# Mutating a nanobody against a Pedobacter response regulator

The target is a LytR/AlgR family response regulator transcription factor from Pedobacter.

Target sequence: MKQLLDKNSKNKKAYNCVVIDDEPHVLFQISDYVSAVRKLKLVASFLKPVDGINFINSTNTRIDFLFLDISMQVLNGIETASLLRDKVQFLIFITAYEKYAIEAFHADCDAFVLKPISFEKLLNTVNLLLKKHHRLK

Starting nanobody, numbered sequentially along the chain: QVQLQESGGGLVQAGGSLRLSCAVSGITVSTAFMYWYRQAPGKQRELVAIIYLGGRTFYADSAKGRFTISRDNTKNTVYLQMDNLKPEDTAVYYCNALNQYGEYWGQGTQVTVSS

Co-folded model of the target and the binder:
């Protein structure tokens, strides 16, 4: 396959992403979406919050985006967010449960996204957060 | 139905090398995220390495530059090549697979690195 004409325009920086979701099919789906976005780099995906918490707390890799799915274990998701808030630049809650928007706000999340999630919705959320961050610096 | 069988662990002197193997049946390794984790006595389980569907890899800081994850799709097997081993690498090493249907664990293989 012939390479693109201008590889020099590609920025060297990719935003490091971690996905935590206790539902295998959703974890896999979100991880796949992240992998498809050129400016994002999937660092790690975790089915169990404890593994994700241990990784993020121990890694020297800067984590730019945490996608945290709080489906059937909302309390665990909010608790996980509280433990990791200061370790990640952008925290994105993904959930089927609109009623937890207030709890997500109190956990200082940067975005609250209702399922079903699509590639377009994920990309738009990432782009919006990056745009807001740039303006507020 | 789905089985992950680790092998290749054992006792090795510091500075030595081991290659761990994870033979997989019931799922195809090229369609799953494949992980190596390890757990030392009294410590929490920690990520060592990941190989993704397209073959891209990730390594924890403790493994970078010394360990290499790879897979052989024809043998449906994942490997962890561990070089320049240190006593702090002593642990039970677990193979783990994640696909859209679930998560699957091997039983683990002991790696012991003597000084």
């Amino acid at each position: 396959m012939k390479q693109l004409l201008d590889k020099n325009s590609k920025n060297k920086k990719a935003y490091n992403c971690v996905v935590i979701d206790d539902e295998p099919h959703v974890l896999f789906q979100i991880s796949d979406y992240v992998s498809a976005v050129r400016k994002l780099k999937l660092v790690a995906s975790f089915l169990k919050p404890v593994d994700g918490i241990n990784f993020i707390n121990s890694t020297n890799t800067r984590i730019d985006f945490l996608f945290l799915d709080i489906s059937m274990q909302v309390l665990n998701g909010i608790e996980t967010a509280s433990l990791l808030r200061d370790k990640v630049q952008f925290l994105i809650f993904i959930t089927a449960y609109e009623k937890y928007a207030i709890e997500a706000f109190h956990a200082d999340c940067d975005a609250f996204v209702l399922k079903p999630i699509s590639f377009e919705k994920l990309l738009n959320t990432v782009n919006l957060l990056l745009k807001k961050h740039h303006r507020l610096k | 139905q789905v089985q992950l069988q680790e092998s290749g662990g054992g006792l090795v002197q510091a500075g030595g090398s081991l290659r761990l193997s994870c033979a997989v049946s019931g799922i195809t390794v090229s369609t799953a995220f494949m992980y190596w984790y390890r757990q030392a006595p009294g410590k929490q389980r920690e990520l060592v390495a990941i190989i993704y569907l397209g073959g891209r890899t990730f390594y924890a800081d403790s493994a970078k530059g010394r360990f290499t994850i790879s897979r052989d799709n024809t043998k449906n097997t994942v490997y962890l090549q561990m070089d320049n081993l240190k006593p702090e690498d002593t642990a039970v090493y677990y193979c783990n697979a994640l696909n859209q249907y679930g998560e699957y664990w091997g039983q683990g293989t002991q790696v012991t690195v003597s000084s």

All structures and binding effects here are computed predictions; none are measured.

## R56S

The binder bearing R56S is predicted to engage the target more tightly than the starting design does. Arg56, in CDR2, hydrogen-bonds to the backbone of target Leu42, whereas serine makes no lasting contact. The contacts do not explain the gain, though a long, flexible side chain may be costly to hold here. Ser56 is carried forward.

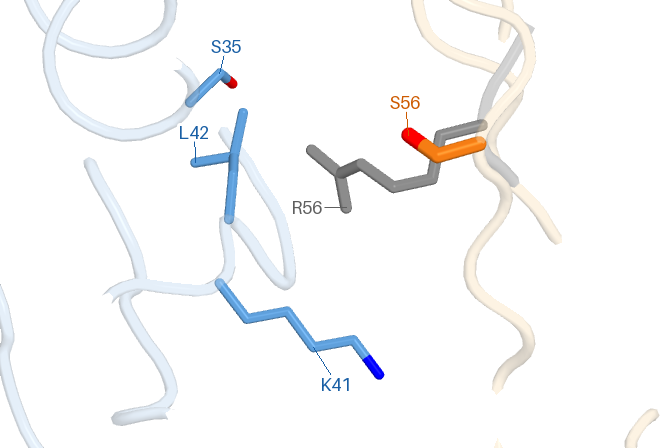
R56S near target Ser35, Lys41 and Leu42, with the old side chain gray, the new one orange and target residues blue. These views use one predicted model apiece and draw its polar contacts as dashes; some don't hold up in repeat predictions, and the text doesn't count them.

## S56Y

For S56Y, the predicted result is a large loss relative to the best design so far. Ser56 has no stable contact to lose, yet with tyrosine the binder cannot be placed reliably on the target. This CDR2 position may prefer a small residue, so serine stays.

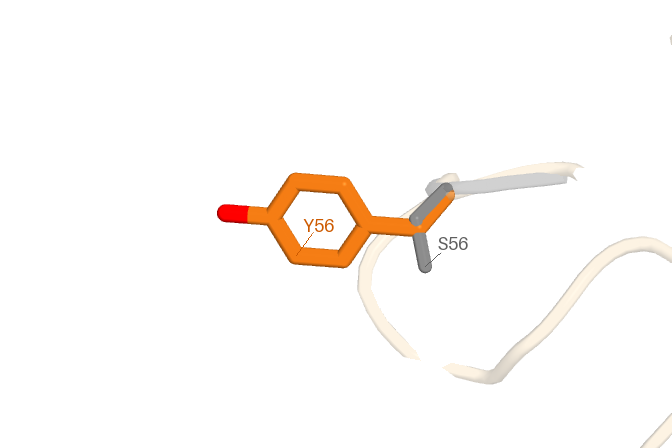
S56Y, with no target residue close enough to be drawn.

## Y52R

Y52R in CDR2 strongly disfavors binding in the prediction. Tyr52 rests against target Leu42 and hydrogen-bonds to the backbone of target Val43, while the arginine mutant has no dependable binding pose. A flexible, charged chain is probably a poor substitute for a ring that combines nonpolar packing with hydrogen bonding.

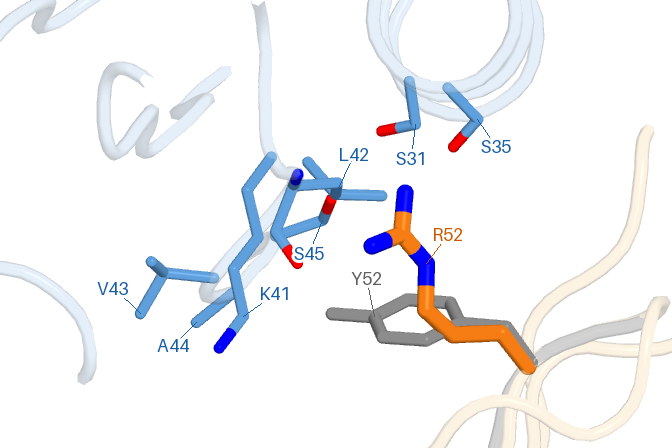
Y52R overlaid on the earlier design's pose, near target Leu42, Val43 and Ala44.

## E103I

With E103I, predicted affinity is much lower than for the best design so far. Glu103, in CDR3, lies against target Leu47 and forms a salt bridge with target Lys48. Isoleucine cannot supply that charge, which may be why no convincing complex emerges.

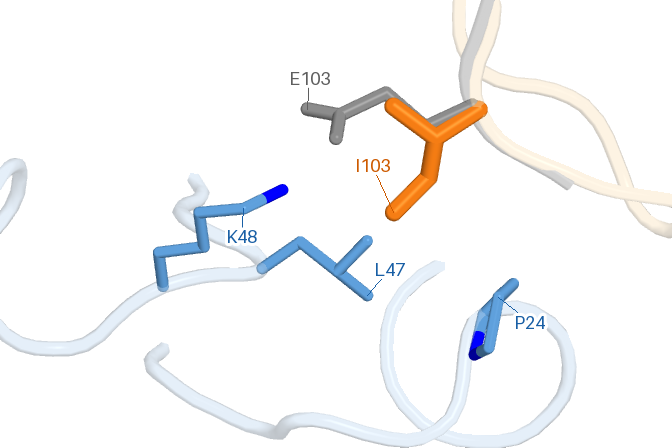
E103I overlaid on the earlier design's pose, near target Pro24, Leu47 and Lys48.

## L53Y and F58L

Predicted affinity is greatly diminished by L53Y and F58L together. In CDR2, Leu53 touches target Phe28, and Phe58 covers a hydrophobic patch formed by target Val43 and Phe55. The mutant's placement is uncertain, and the loss cannot be assigned to either mutation.

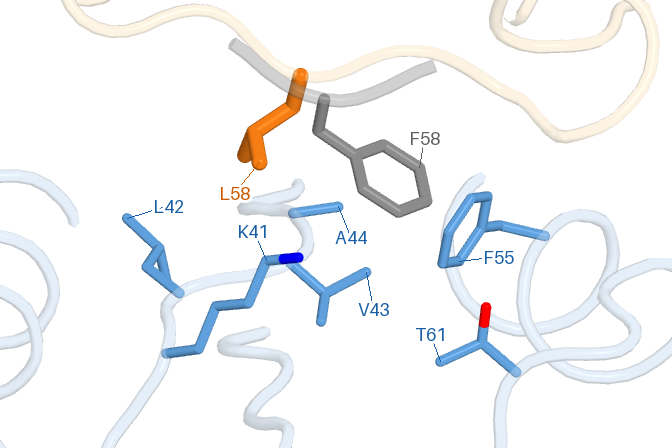
F58L, from this double mutant, near target Val43, Phe55 and Thr61.

## F58W

Swap in F58W and the binder is expected to end up far weaker. Tryptophan is aromatic too, but the packing of Phe58 against target Val43 and Phe55 gives way to an unreliable pose. The patch may not accommodate the larger double ring.

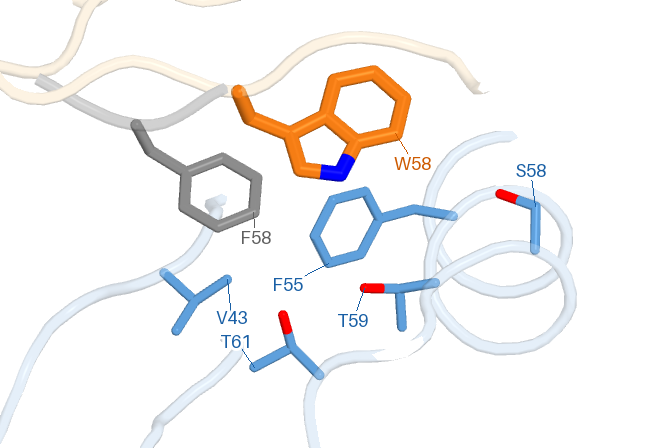
F58W near target Val43, Phe55 and Thr59.

## Q100R

The Q100R mutant is predicted to hold the target more tightly than the best design so far does. In CDR3, glutamine and arginine both lean on target Phe28 and form a backbone-to-backbone hydrogen bond with target His25. Arginine's positive, flat tip might suit the aromatic ring, but the unchanged contacts leave the cause open. Arg100 joins Ser56 in the best design so far.

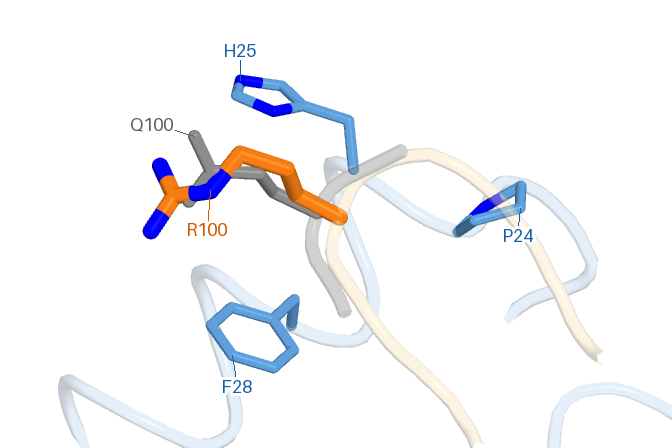
Q100R near target Pro24, His25 and Phe28.

## Y52R with Arg100 in place

For Y52R on this new background, the computed result is a large loss. Tyr52 here packs against target Leu42 and hydrogen-bonds to the backbones of target Val43 and Ala44. Arginine again leaves the binder without a trustworthy pose, so the CDR3 gain does not appear to make up for the tyrosine.

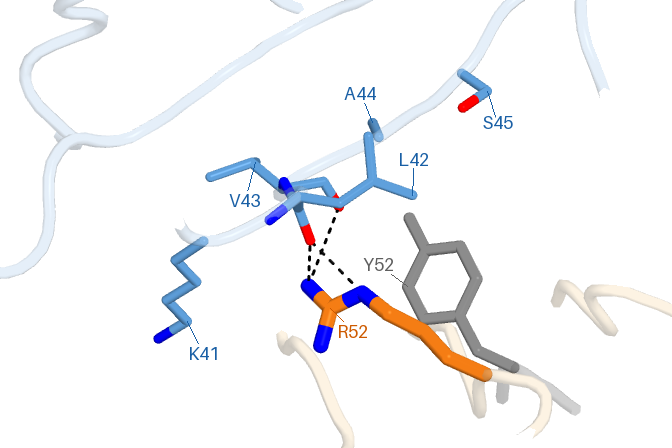
Y52R near target Leu42, Val43, Ala44 and Ser45.

## Y52R and F58Y

Y52R and F58Y together are predicted to disfavor binding heavily. They replace the neighboring CDR2 rings that contact target Leu42 to Ala44 and Phe55, and no reliable complex forms. Since Y52R alone causes a large loss, this mutant says little about Tyr58.

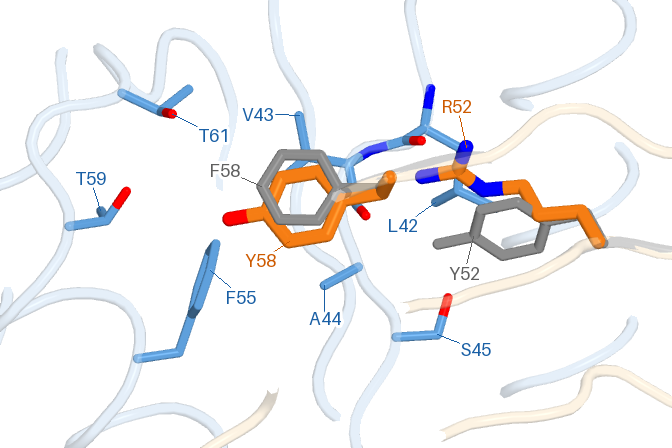
Y52R and F58Y overlaid on the earlier design's pose, near target Leu42, Val43 and Phe55.

## L53G and S56Y

With L53G and S56Y, modelled affinity is far lower than for the best design so far. Glycine gives up the contact of Leu53 with target Phe28, and Tyr56, like serine, finds no steady partner. Binder Tyr37 also loses touch with target Asp51, and binder Tyr52 drops its bond to the target Ala44 backbone. S56Y alone was already costly, so glycine's share is unknown.

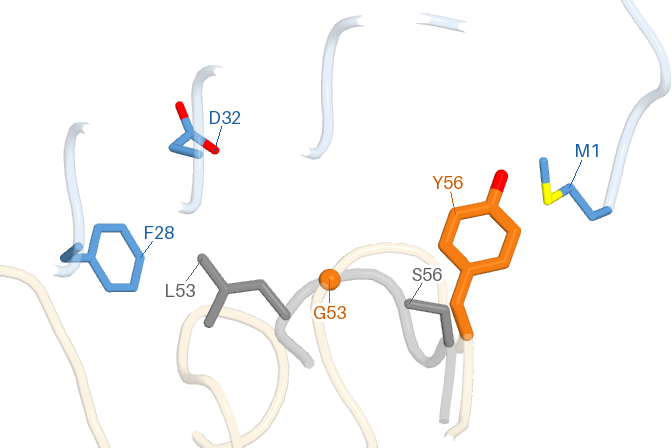
L53G and S56Y near target Met1, Phe28 and Asp32.

## F58Y

Predicted affinity is diminished by F58Y alone, though less severely than by F58W. Tyrosine still packs against target Val43 and Phe55, but binder Tyr52 loses its hydrogen bond to the target Ala44 backbone. The added hydroxyl may fit the nonpolar patch poorly and nudge CDR2. Phe58 stays.

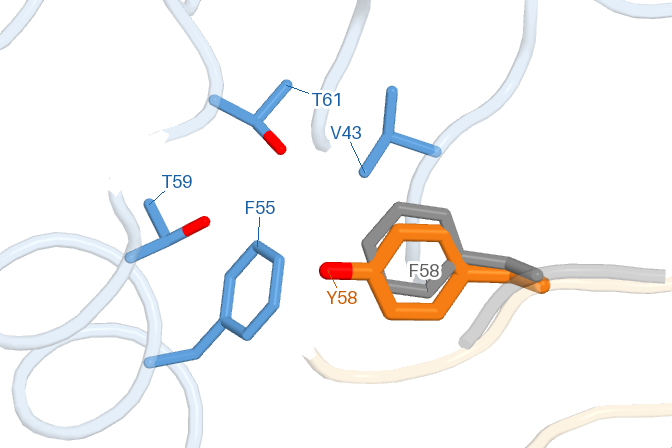
F58Y near target Val43, Phe55, Thr59 and Thr61.

## G102I

Swap in G102I and the binder is expected to bind about as well as the best design so far. Either residue at this CDR3 position only grazes target Pro24. Elsewhere, binder Phe33 and Tyr52 gain contacts with target Ser45, and binder Leu98 reaches target Phe28. Hydrogen bonds from binder Gln44 to target Asn54 and from binder Tyr52 to target Ala44 disappear. These shifts may cancel out, and Gly102 is kept.

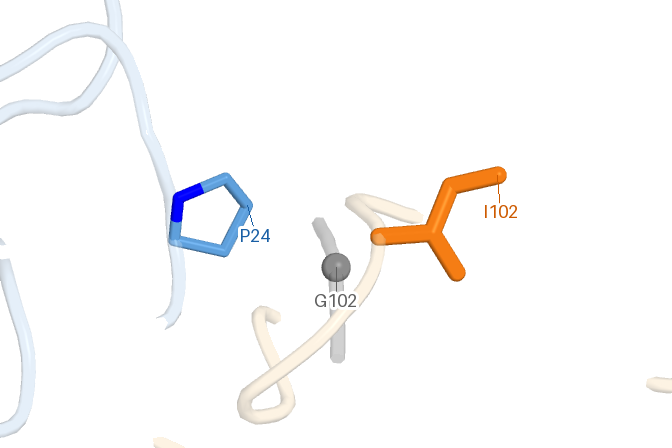
G102I beside target Pro24.

## Y52S

The binder bearing Y52S is predicted to engage the target far less tightly than the best design so far does. Serine keeps none of the tyrosine's contacts with target Leu42, Val43 and Ala44, presumably because it is too short. Binder Phe33 picks up target Leu42, but binder Tyr37 loses target Asp51, and the salt bridge from binder Glu103 to target Lys48 breaks. Tyr52 thus seems to steady distant parts of the interface too.

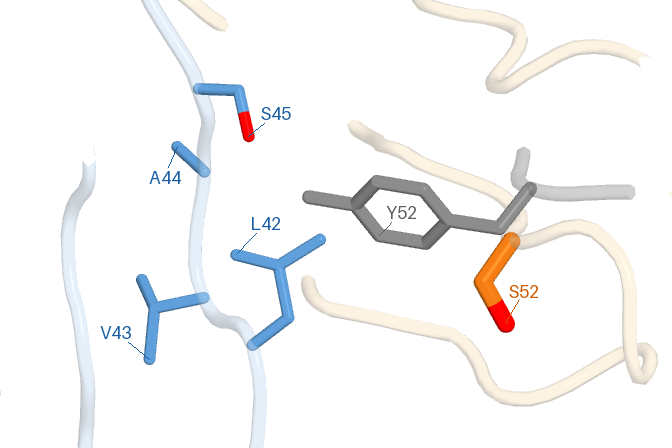
Y52S near target Leu42, Val43, Ala44 and Ser45.

## Y35H and E103Q

For Y35H with E103Q, the prediction is a steep loss. Tyr35, in CDR1, hydrogen-bonds to the backbone of target Ser45, which the shorter histidine may not reach. Glutamine keeps the shape of binder Glu103 but lacks the charge that pairs with target Lys48. The mutant has no well-defined pose, and either change could be responsible.

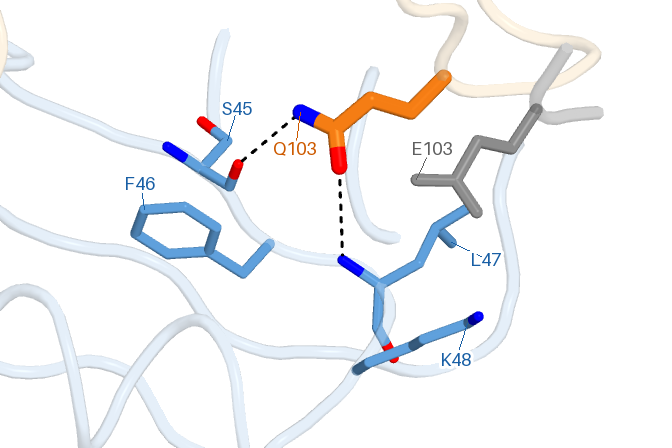
E103Q, from this double mutant, near target Ser45, Phe46, Leu47 and Lys48.

## Y52R and R100E

Combining Y52R with R100E strongly disfavors predicted binding. The mutant removes the tyrosine beside target Leu42 to Ala44 and reverses the charge beside target His25 and Phe28. Its pose is unreliable, as with Y52R alone, so the effect of Glu100 cannot be read separately.

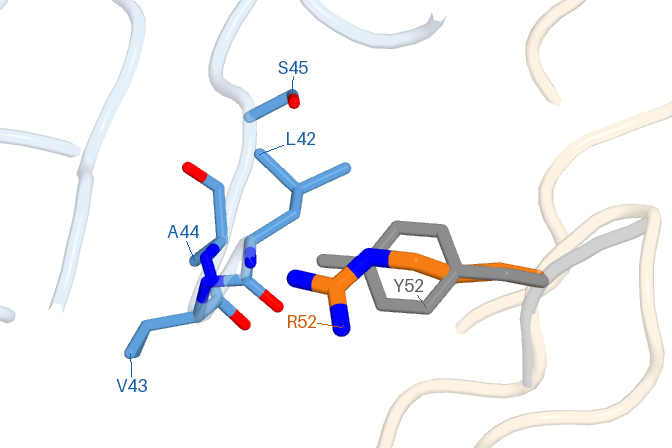
Y52R, from this double mutant, overlaid on the earlier design's pose near target Leu42 to Ser45.

## F58K

With F58K, expected affinity is much lower than for the best design so far. Lysine puts a charge where Phe58 covers target Val43 and Phe55, and the binder finds no convincing placement. Together with the tryptophan and tyrosine mutants, this suggests the patch selects for both size and nonpolar character.

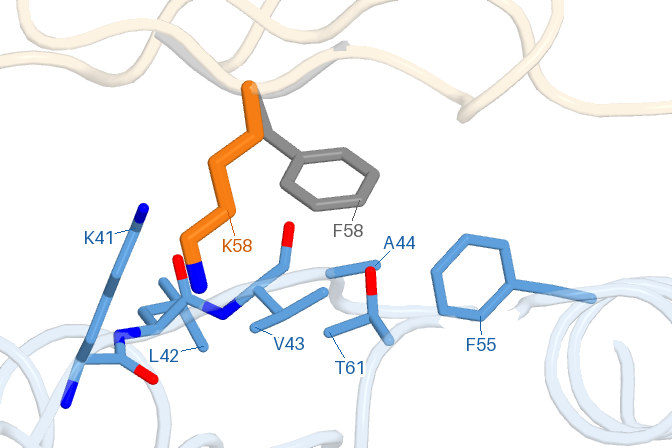
F58K near target Val43, Phe55 and Thr61.

## F33M and L53W

Predicted affinity improves over the best design so far with F33M and L53W. In CDR1, methionine keeps the contacts of Phe33 with target Phe28 and Ser31 and adds target Ser45. In CDR2, Leu53 touches only target Phe28, while tryptophan extends along that helix to Ser31 and Asp32. A flexible chain beside a broad ring plausibly covers this surface better, although neither mutation is tested alone. Both are kept.

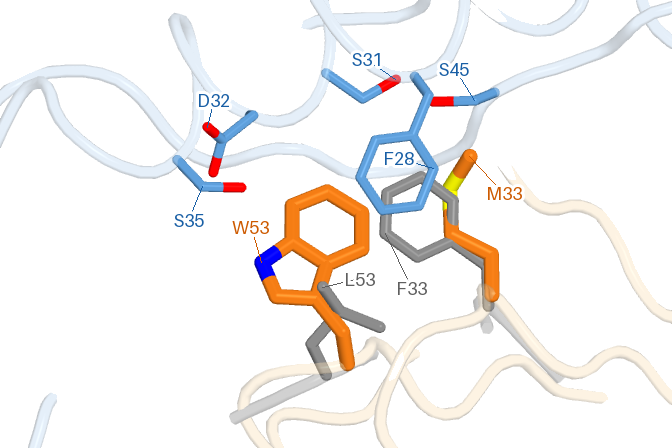
F33M and L53W near target Phe28, Ser31, Asp32 and Ser45.

## The resulting design

The best design overall carries F33M, L53W, R56S and Q100R. It is predicted to bind far more strongly than the starting nanobody, with a confidently modelled interface.

Final sequence: QVQLQESGGGLVQAGGSLRLSCAVSGITVSTAMMYWYRQAPGKQRELVAIIYWGGSTFYADSAKGRFTISRDNTKNTVYLQMDNLKPEDTAVYYCNALNRYGEYWGQGTQVTVSS

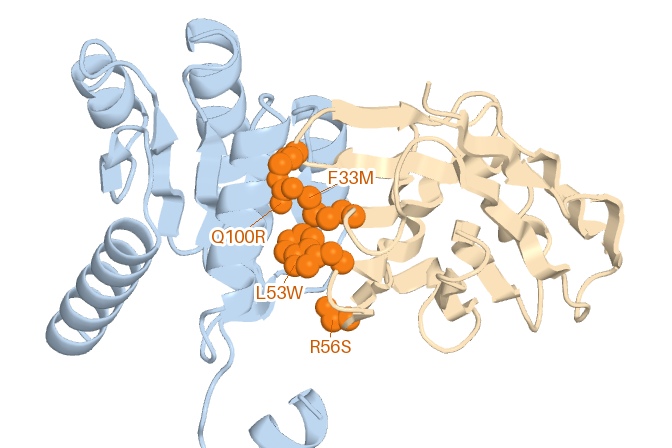
The final complex, with the target pale blue, the binder pale orange and side chains that differ from the start shown as orange spheres.

## What this target wants from a binder

The predictions favor two particular rings in CDR2: Tyr52, packing on target Leu42 and hydrogen-bonding to the adjoining backbone, and Phe58, covering target Val43 and Phe55. They also favor Glu103 opposite target Lys48. Around the target helix bearing Phe28, where there appears to be room for improvement, they favor Arg100 and the pairing of Met33 with Trp53. Binder position 56 does best with a small serine, while position 102 tolerates glycine or isoleucine.

Binder Tyr35, changed only in a pair, bonds to the target Ser45 backbone. The framework adds contacts that no mutant tests, including Arg45 with target Asp51, Leu47 with target Phe46 and Phe55, and Asp61 with target Asn60.

The predictions argue against arginine or serine at binder position 52, tyrosine at 56, larger or more polar residues at 58, and giving up the negative charge at 103.